The binder covers a mostly helical surface on a GNAT family N-acetyltransferase from Paenibacillus. A long helix runs through the site, carrying acidic residues at one end and small ones such as serine, glycine and alanine along its middle, with a shorter helix and several loops nearby. The binder is an 86-residue minibinder that meets this surface with two helices and a loop.

Target sequence: MRINEIFDSTPLMETSRLLLRKLSVEDAEEYFSLASNPLAAKHTIWNAHITIEDSISYLSGLQAKMDHGQAFHWGIIDKATGTFIGRVGFIHFDTLHRLSEVGFALHCDWWGQGIMSEAALPMIRYGFEELGLNRIEGRCNADNLASERVLLKIGMTFEGILRRQLKIKDEFIDQKMYAILNSDFNELQDGALGRIKGI

Starting binder: GDELFEFMLSIALHAAKYLAKRAGPKELEKALKKILPLRLKMVNPNGEFYPGNYDDYSEEEKKEFEKNFKKVIKAVKKELKKEKKK

Predicted starting complex, target first:
């Protein structure tokens, strides 16, 4: 079986507080702690995980997509405690158009500390510098202010509202579309984004 | 088709490596049946899957799933034997 050979291309990355390493199904117990919280699922199409099998299924699905080059996902590890606290990644690719979209989730005990912005920046850099992306998109429910702040902090530009695009918890919810271009990233490398520490 | 089988197999191999460390063969197969997708349909624009409730699916979907599941289980068992020999 050669599926895991594609797997080895996902880099280890580091920030002041975080270690980013390839997400795997071995993270299932810690991921279940994150995903079983209804607040973590509030703004998502997926429901809070009820059993460990829900988390095994989800993570195995992500690994299968990574094996096929369809996604790249990192687990976020807090360096001080060694604890898995979330994920960040490219949830799909369009290789013809050099396009991807970010997705992320963070354990609720770690919210409000700038962790997700700090984790997302090295991934964005990797996408532009190593994967050759032209455009990286971010999407959030219109009422998900926390996710929107993350998208803004990583340098994305608002592009519009996709009216009632997703059915979330039995309601059709507007989605805010954000994006960052390779040219935007190059300008930010010369400015404050490239110098921000501790995000 | 072959696309559903390949995706199911990829998921099953990752899950089996995890589960085999923690459960016996009967528990492994039962867990794999619960976690594998019943079809390729995405549950959101971001390409996430969740297993469906088997009892809610059409007889055609159930039939395709069972056919693929048999092949997946056979392939998983072969791969786990290969891993132990290394």
């Amino acid at each position: 079986m050669r599926i895991n050979e594609i797997f080895d291309s996902t880099p280890l990355m580091e920030t002041s507080r975080l270690l980013l390493r390839k997400l795997s199904v071995e993270d299932a117990e810690e991921y279940f702690s994150l995903a079983s919280n209804p607040l973590a699922a509030k703004h998502t199409i997926w429901n809070a995980h009820i059993t460990i099998e829900d988390s095994i299924s989800y993570l195995s699905g992500l690994q299968a997509k990574m094996d096929h080059g369809q996604a790249f996902h990192w687990g976020i590890i807090d360096k001080a405690t060694g604890t898995f606290i979330g994920r960040v990644g490219f949830i799909h690719f369009d290789t013809l158009h050099r396009l991807s979209e970010v997705g992320f989730a963070l354990h609720c005990d770690w919210w409000g500390q700038g962790i997700m912005s700090e984790a997302a920046l090295p991934m964005i850099r990797y996408g532009f510098e190593e994967l050759g992306l032209n455009r990286i998109e971010g999407r959030c429910n219109a009422d998900n202010l926390a996710s929107e702040r993350v998208l803004l902090k990583i340098g994305m530009t608002f592009e519009g509202i996709l009216r009632r695009q997703l059915k979330i918890k039995d309601e059709f919810i507007d989605q805010k579309m954000y994006a960052i271009l390779n040219s935007d990233f190059n300008e930010l490398q010369d400015g404050a984004l490239g110098r921000i520490k501790g995000i | 088709g072959d696309e559903l089988f390949e995706f199911m197999l990829s998921i099953a191999l990752h899950a089996a490596k995890y589960l085999a460390k923690r459960a016996g063969p009967k528990e492994l197969e039962k867990a794999l049946k619960k976690i594998l997708p019943l079809r390729l349909k995405m549950v959101n624009p971001n390409g996430e899957f969740y297993p469906g409730n088997y009892d809610d699916y059409s007889e055609e979907e159930k039939k395709e799933f069972e056919k693929n599941f048999k092949k997946v289980i056979k392939a998983v068992k072969k791969e786990l034997k290969k891993e132990k020999k290394k």

All structures and effects on binding described here are computed, and none is measured. Each variant carries a mutation in the binder and is compared with the current lead, which at first is the starting design.

Pro51, in the binder's loop, rests against target Ser57. What does P51N do to the interface?

Result: Predicted binding is unchanged, and the mutation is not kept. Asn51 only grazes Ser57, which suggests that neither the proline ring nor its contact is essential.

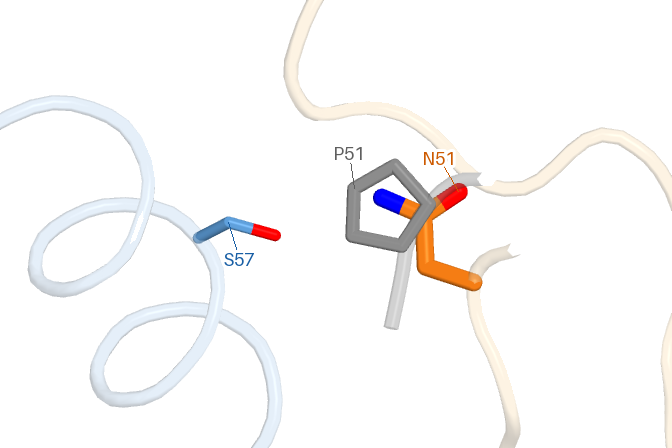
P51N beside target Ser57, with the old side chain in gray, the new one in orange and target residues in blue. Throughout, dashed lines are the polar contacts of just the one model drawn; the discussion ignores those that don't recur across predictions.

How does P51L fare, putting a branched hydrophobic side chain in place of the same proline next to target Ser57?

Result: The predicted loss is large, and the variant has no reliable placement on the target. Since asparagine is tolerated, losing proline is unlikely to be the whole cause. Leucine's greasy bulk may suit this loop poorly.

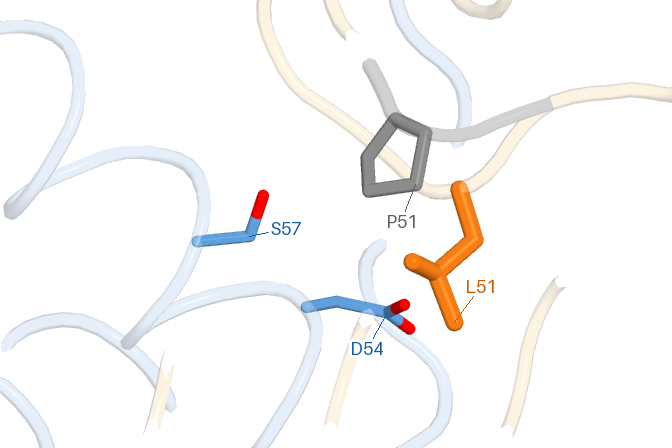
P51L laid onto the earlier design's pose, with target Asp54 and Ser57.

Asn46, also in the binder's loop, just brushes target His92 and Glu101. What follows from making it hydrophobic with N46I?

Result: The variant performs about as well as the current lead in silico and is set aside. Ile46 lies against target Ile45, Ile91 and Arg139, but these new contacts bring no evident benefit.

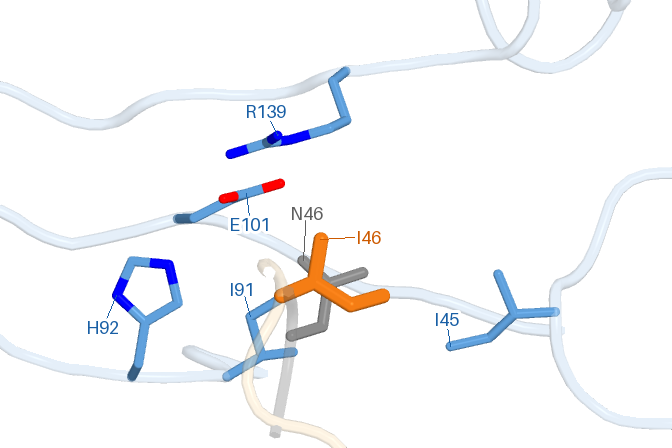
N46I with target Ile45, Ile91, His92, Glu101 and Arg139.

Arg22, on the binder's first helix, forms a salt bridge with target Glu26. What happens when R22W trades the charge for an aromatic ring?

Result: Predicted binding stays about level, so the lead stands. Trp22 finds no lasting partner, the binder shifts, and its Leu19 meets target Ile56. The salt bridge appears dispensable, perhaps because binder Lys21 can also pair with Glu26 or because the new packing compensates.

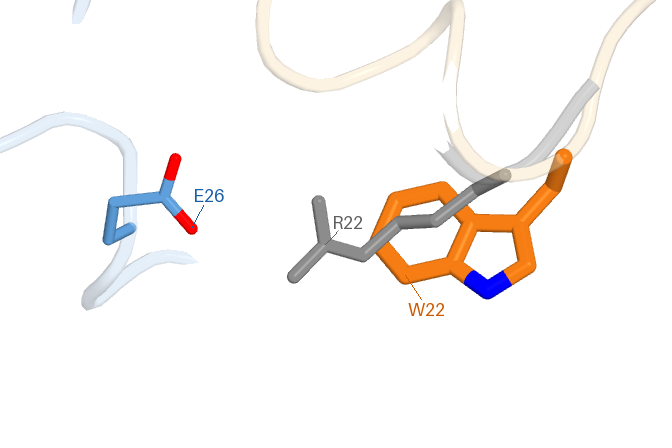
R22W with target Glu26.

Tyr50, in the binder's loop, lies against target Trp46 and Tyr58. How does the interface respond to Y50Q?

Result: The modelled interface deteriorates sharply, leaving no dependable pose. Glutamine lacks the broad, flat face that tyrosine offers to other aromatic rings, and that packing probably helps seat the starting design.

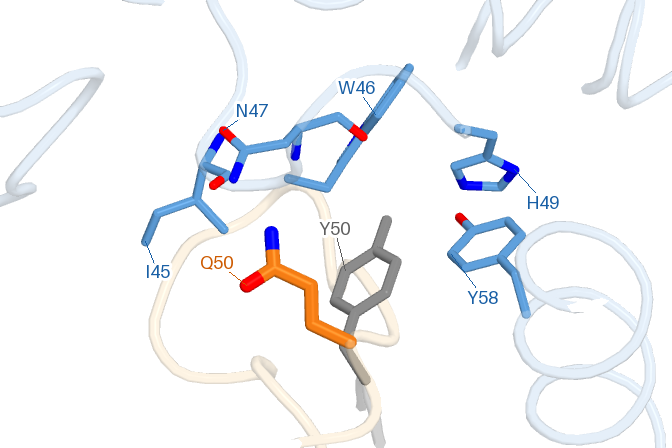
Y50Q laid onto the earlier design's pose, with target residues including Trp46, His49 and Tyr58.

Ala15, on the binder's first helix, makes only glancing contact with target Ile56 and Ser60. What is the effect of the long, charged side chain introduced by A15R?

Result: This variant is predicted to bind far worse, and its position on the target is uncertain. A likely reason is crowding: where a methyl group already reaches the target helix, arginine could prop the two surfaces apart.

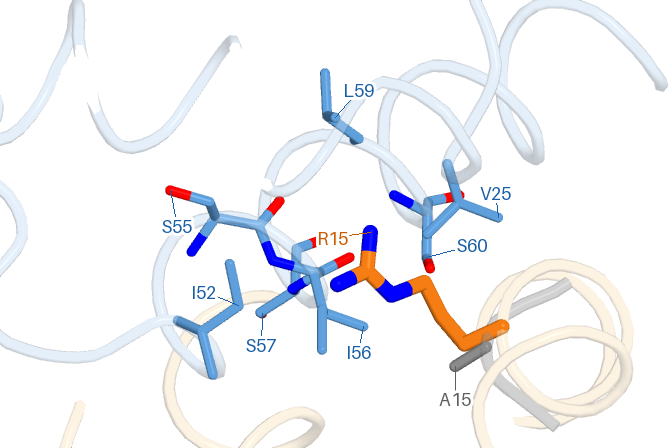
A15R laid onto the earlier design's pose, with target residues including Ile56, Ser57 and Ser60.

Ile11, one turn earlier on the same binder helix, sits on target Ser60 and Gly61. What does I11Y change?

Result: There is no clear predicted gain or loss, and isoleucine stays. Tyr11 keeps both contacts, packs against target Ser57 and hydrogen bonds to it, including to its backbone. Binder Ile35 meanwhile loses its backbone hydrogen bond to that serine, so the changes may cancel.

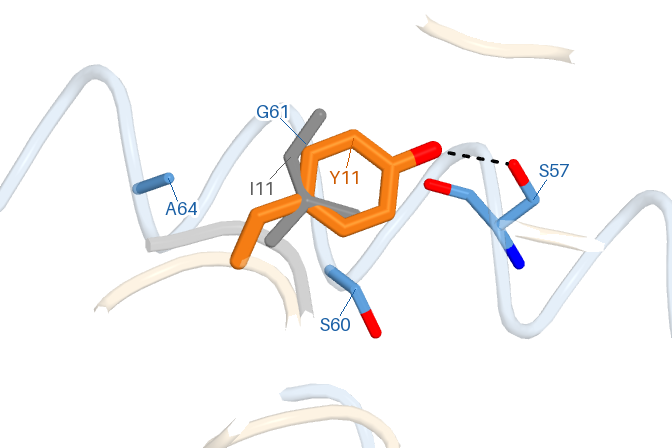
I11Y with target Ser57, Ser60, Gly61 and Ala64.

Pro45, in the binder's loop, lightly touches target Arg139 and Leu166. How does P45Q compare with the current lead?

Result: It underperforms heavily in silico, with no well-defined pose. Such faint contacts hardly explain the drop. Proline restricts the backbone, so it may hold the loop in a shape that fits the target.

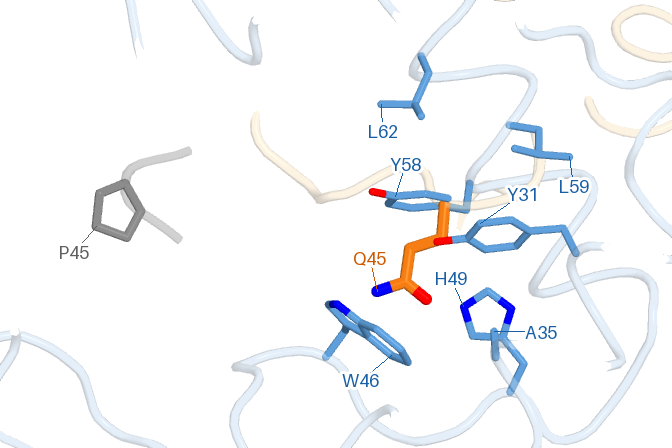
P45Q laid onto the earlier design's pose, with target residues including Trp46, His49, Tyr58 and Leu62.

Back at binder Ile11, over target Ser60 and Gly61, what comes of the acidic substitution I11E?

Result: Predicted binding is greatly reduced, and no trustworthy arrangement of the complex emerges. Isoleucine and tyrosine both offer a nonpolar surface to this flat stretch of helix. Glutamate would probably have to shed water there without a positive partner in return.

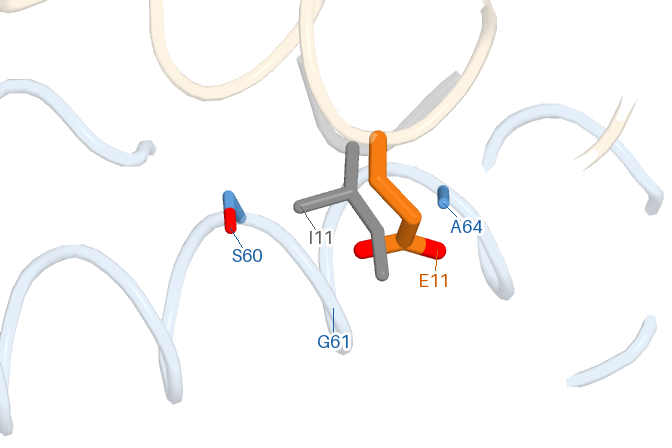
I11E with target Ser60, Gly61 and Ala64.

Ile35, on the binder's second helix, contacts target Glu53, Ile56 and Ser57, and its backbone hydrogen bonds to Ser57. What happens with the small, polar replacement I35S?

Result: The variant is predicted to bind worse. Ser35 scarcely reaches Ser57, and the binder moves. Its Leu19, Arg39 and Met42 pick up contacts with target Ile56, Ser57 and Tyr58 respectively, while its Phe7 leaves target Ala64 and its Ile11 leaves Gly61. Isoleucine's bulk seems to steady the binder in a way the new contacts do not replace.

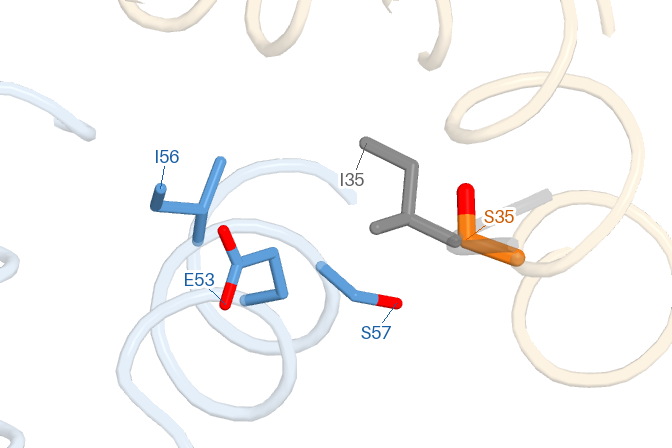
I35S with target Glu53, Ile56 and Ser57.

Tyr18, on the binder's first helix, spreads across target Val25, Glu26, Ala28 and Ile56. How does Y18K fare, placing a positive charge near that glutamate?

Result: A large predicted loss follows, and the binder has no convincing pose. The ring covers a largely nonpolar patch, and any attraction to Glu26 probably cannot make up for lysine's narrower packing surface.

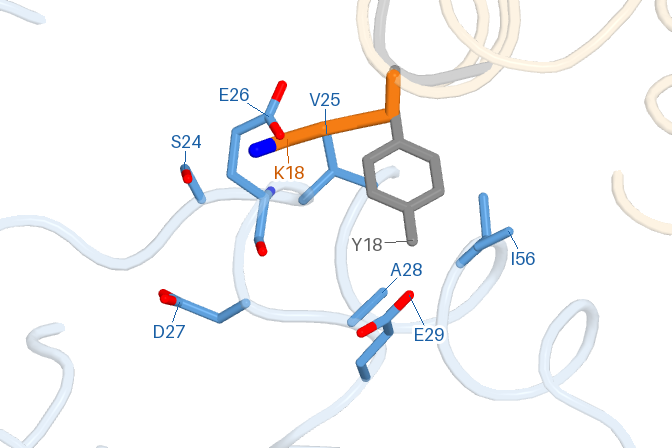
Y18K laid onto the earlier design's pose, with target residues including Val25, Glu26, Ala28 and Ile56.

Arg39, on the binder's second helix, has no persistent contact with the target. What does shortening it with R39A do?

Result: Predicted binding is greatly improved, and this variant becomes the current lead. The binder shifts, with Ala39 resting on target Ser57. Binder Met42 gains packing against target Tyr58, Gly61 and Leu62, although binder Ile11 loses Gly61. Arginine may have acted as a spacer, keeping the second helix from settling against the target.

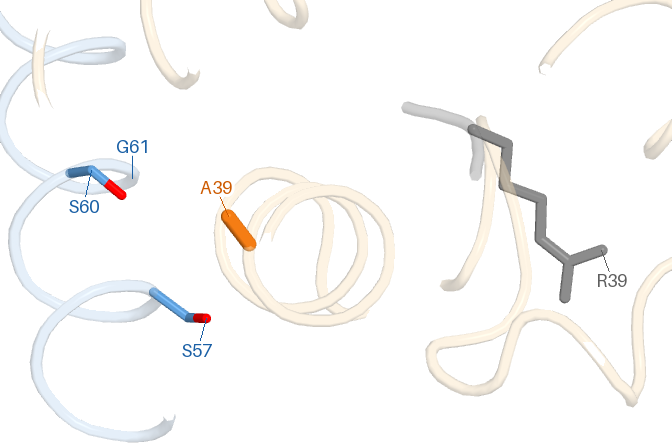
R39A with target Ser57, Ser60 and Gly61, the old binder laid onto the new pose.

In the lead carrying R39A, binder Ile11 touches target Ser60. What is the effect of the same kind of trimming here, I11A?

Result: The modelled interface deteriorates, and the mutation is dropped. Ala11 still touches Ser60, but binder Ala39 loses its contact with target Ser57. Taken with the tyrosine and glutamate variants, this suggests that position 11 needs a sizeable, uncharged side chain.

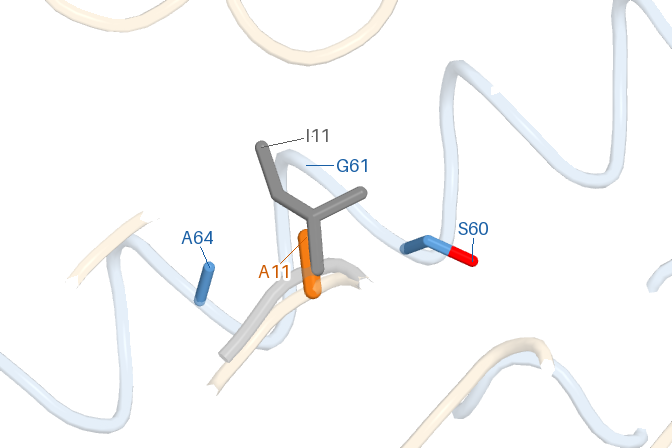
I11A with target Ser60, Gly61 and Ala64.

Leu38, on the binder's second helix, leans on target Ser57. What follows when L38K gives it a positive charge?

Result: The variant outperforms the current lead in silico and replaces it, carrying L38K/R39A forward. Lys38 forms salt bridges with target Glu53 and Asp54 and packs against Asp54 and Ser57. Lysine likely suits the spot because its hydrocarbon stem keeps leucine's contact while its tip reaches the acids. Elsewhere, binder Ser10 gains a hydrogen bond to target His68, the backbone of binder Ala15 gains one to Ser60, and binder Lys34 meets Glu53. In exchange, binder Ile35 releases target Ile56, and binder Met42 releases Gly61 and Leu62.

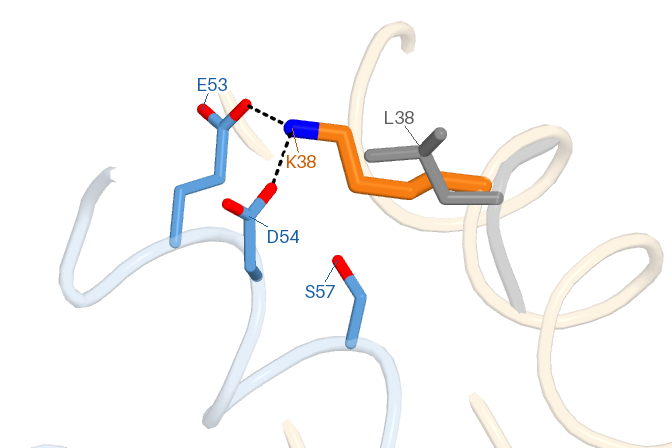
L38K with target Glu53, Asp54 and Ser57.

Binder Ala39 now sits on target Ser57. How does A39Q, with its longer side chain able to hydrogen bond, compare?

Result: It is predicted to bind far worse, so alanine stays. Gln39 hydrogen bonds to Ser57 and touches both it and target Gly61. However, binder Lys38 loses its salt bridge with target Glu53 and its packing on Asp54, and binder Ser10 loses its bond to His68. Like arginine, glutamine seems too long to let the helices sit well together.

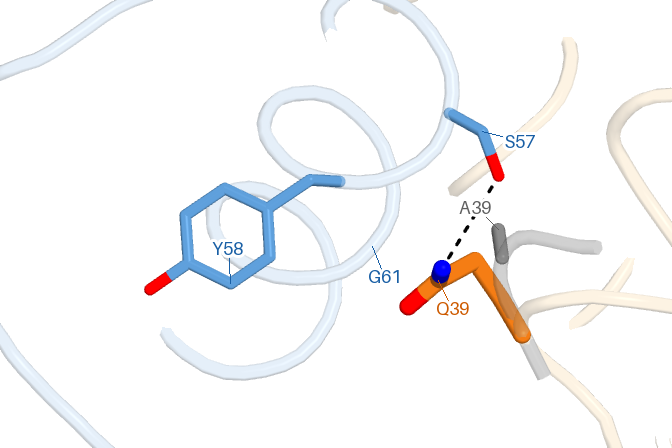
A39Q with target Ser57, Tyr58 and Gly61.

Met42, on the binder's second helix, fits against target His49, Asp54, Ser57 and Tyr58. What does the aromatic substitution M42Y do?

Result: Predicted binding is reduced, and the lead is retained. Tyr42 keeps only Ser57 and Tyr58. Binder Ile35 regains its packing on target Ile56 and its backbone bond to Ser57, but binder Phe7, Ala15 and Lys34 lose contacts with target Lys65, Ser60 and Glu53 respectively. Flexible methionine probably follows this uneven surface better than a rigid ring can.

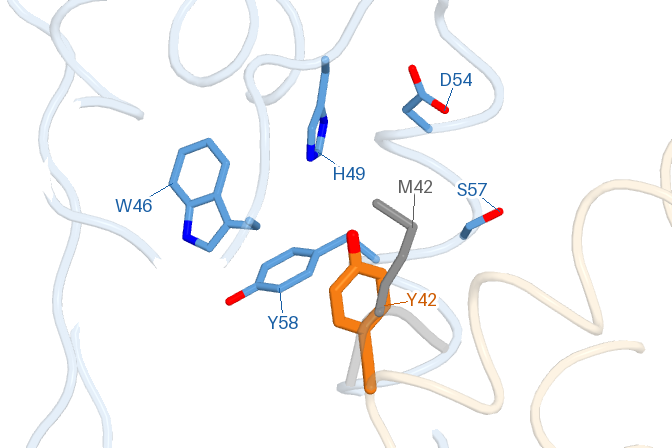
M42Y with target Trp46, His49, Asp54, Ser57 and Tyr58.

In the L38K/R39A lead, binder Pro51 no longer has a stable contact with the target. How does P51L fare in this setting?

Result: The variant underperforms in silico and is not adopted. Leu51 also stays clear of the target, yet the binder's first helix changes partners. Its Phe7 moves from target Ala64 and Lys65 to Gln70, its Ser10 bonds to Asp67 instead of His68, and its Tyr18 gains a hydrogen bond to Glu29. Direct contacts at position 51 cannot explain the loss, so leucine may act through the shape of the loop, here and in the starting design.

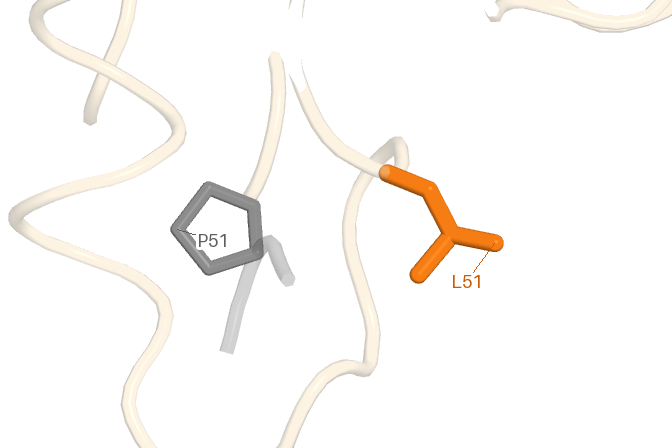
P51L, with the old binder laid onto the new pose and no target residue near enough to be drawn.

The best design overall is L38K/R39A. It is predicted to bind far better than the starting design, and its interface is modelled with confidence.

Final binder: GDELFEFMLSIALHAAKYLAKRAGPKELEKALKKILPKALKMVNPNGEFYPGNYDDYSEEEKKEFEKNFKKVIKAVKKELKKEKKK

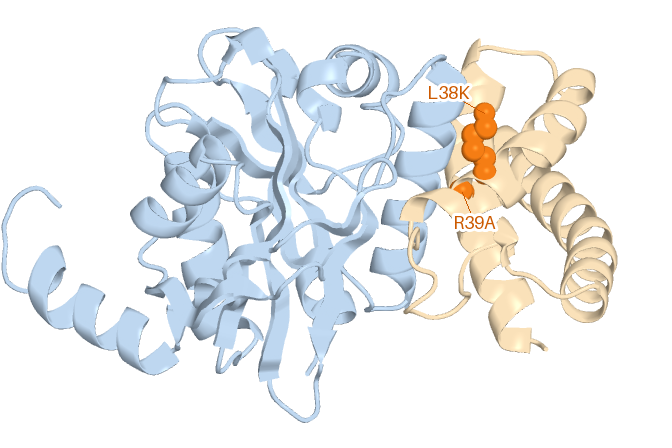
The whole final complex, with the target in pale blue, the binder in pale orange and the side chains that differ from the start as orange spheres.

The predictions favor a binder that lies close along the target helix from Glu53 to His68. On the binder's second helix, that means a very small side chain at 39 facing target Ser57, a lysine at 38 for target Glu53 and Asp54, hydrophobic bulk at 35, and a flexible methionine at 42 against target His49 and Tyr58. On the first helix, they favor a sizeable uncharged residue at 11 over target Ser60, a small one at 15, and an aromatic ring at 18 over target Val25, Ala28 and Ile56. Binder Phe7, Ser10, His14, Lys21, Lys34 and Val43 also contribute to the modelled interface, though no variant tests them.

In the loop, the predictions favor keeping Pro45 and Tyr50, while positions 46 and, on the first helix, 22 tolerate the replacements tried. They disfavor long side chains at 15 and 39, the charged substitutions tried at 11 and 18, shrinking 11 or 35, tyrosine at 42 and leucine at 51. On this surface, an added hydrogen bond or contact appears to be worth little unless the binder's helices can still settle closely against the target.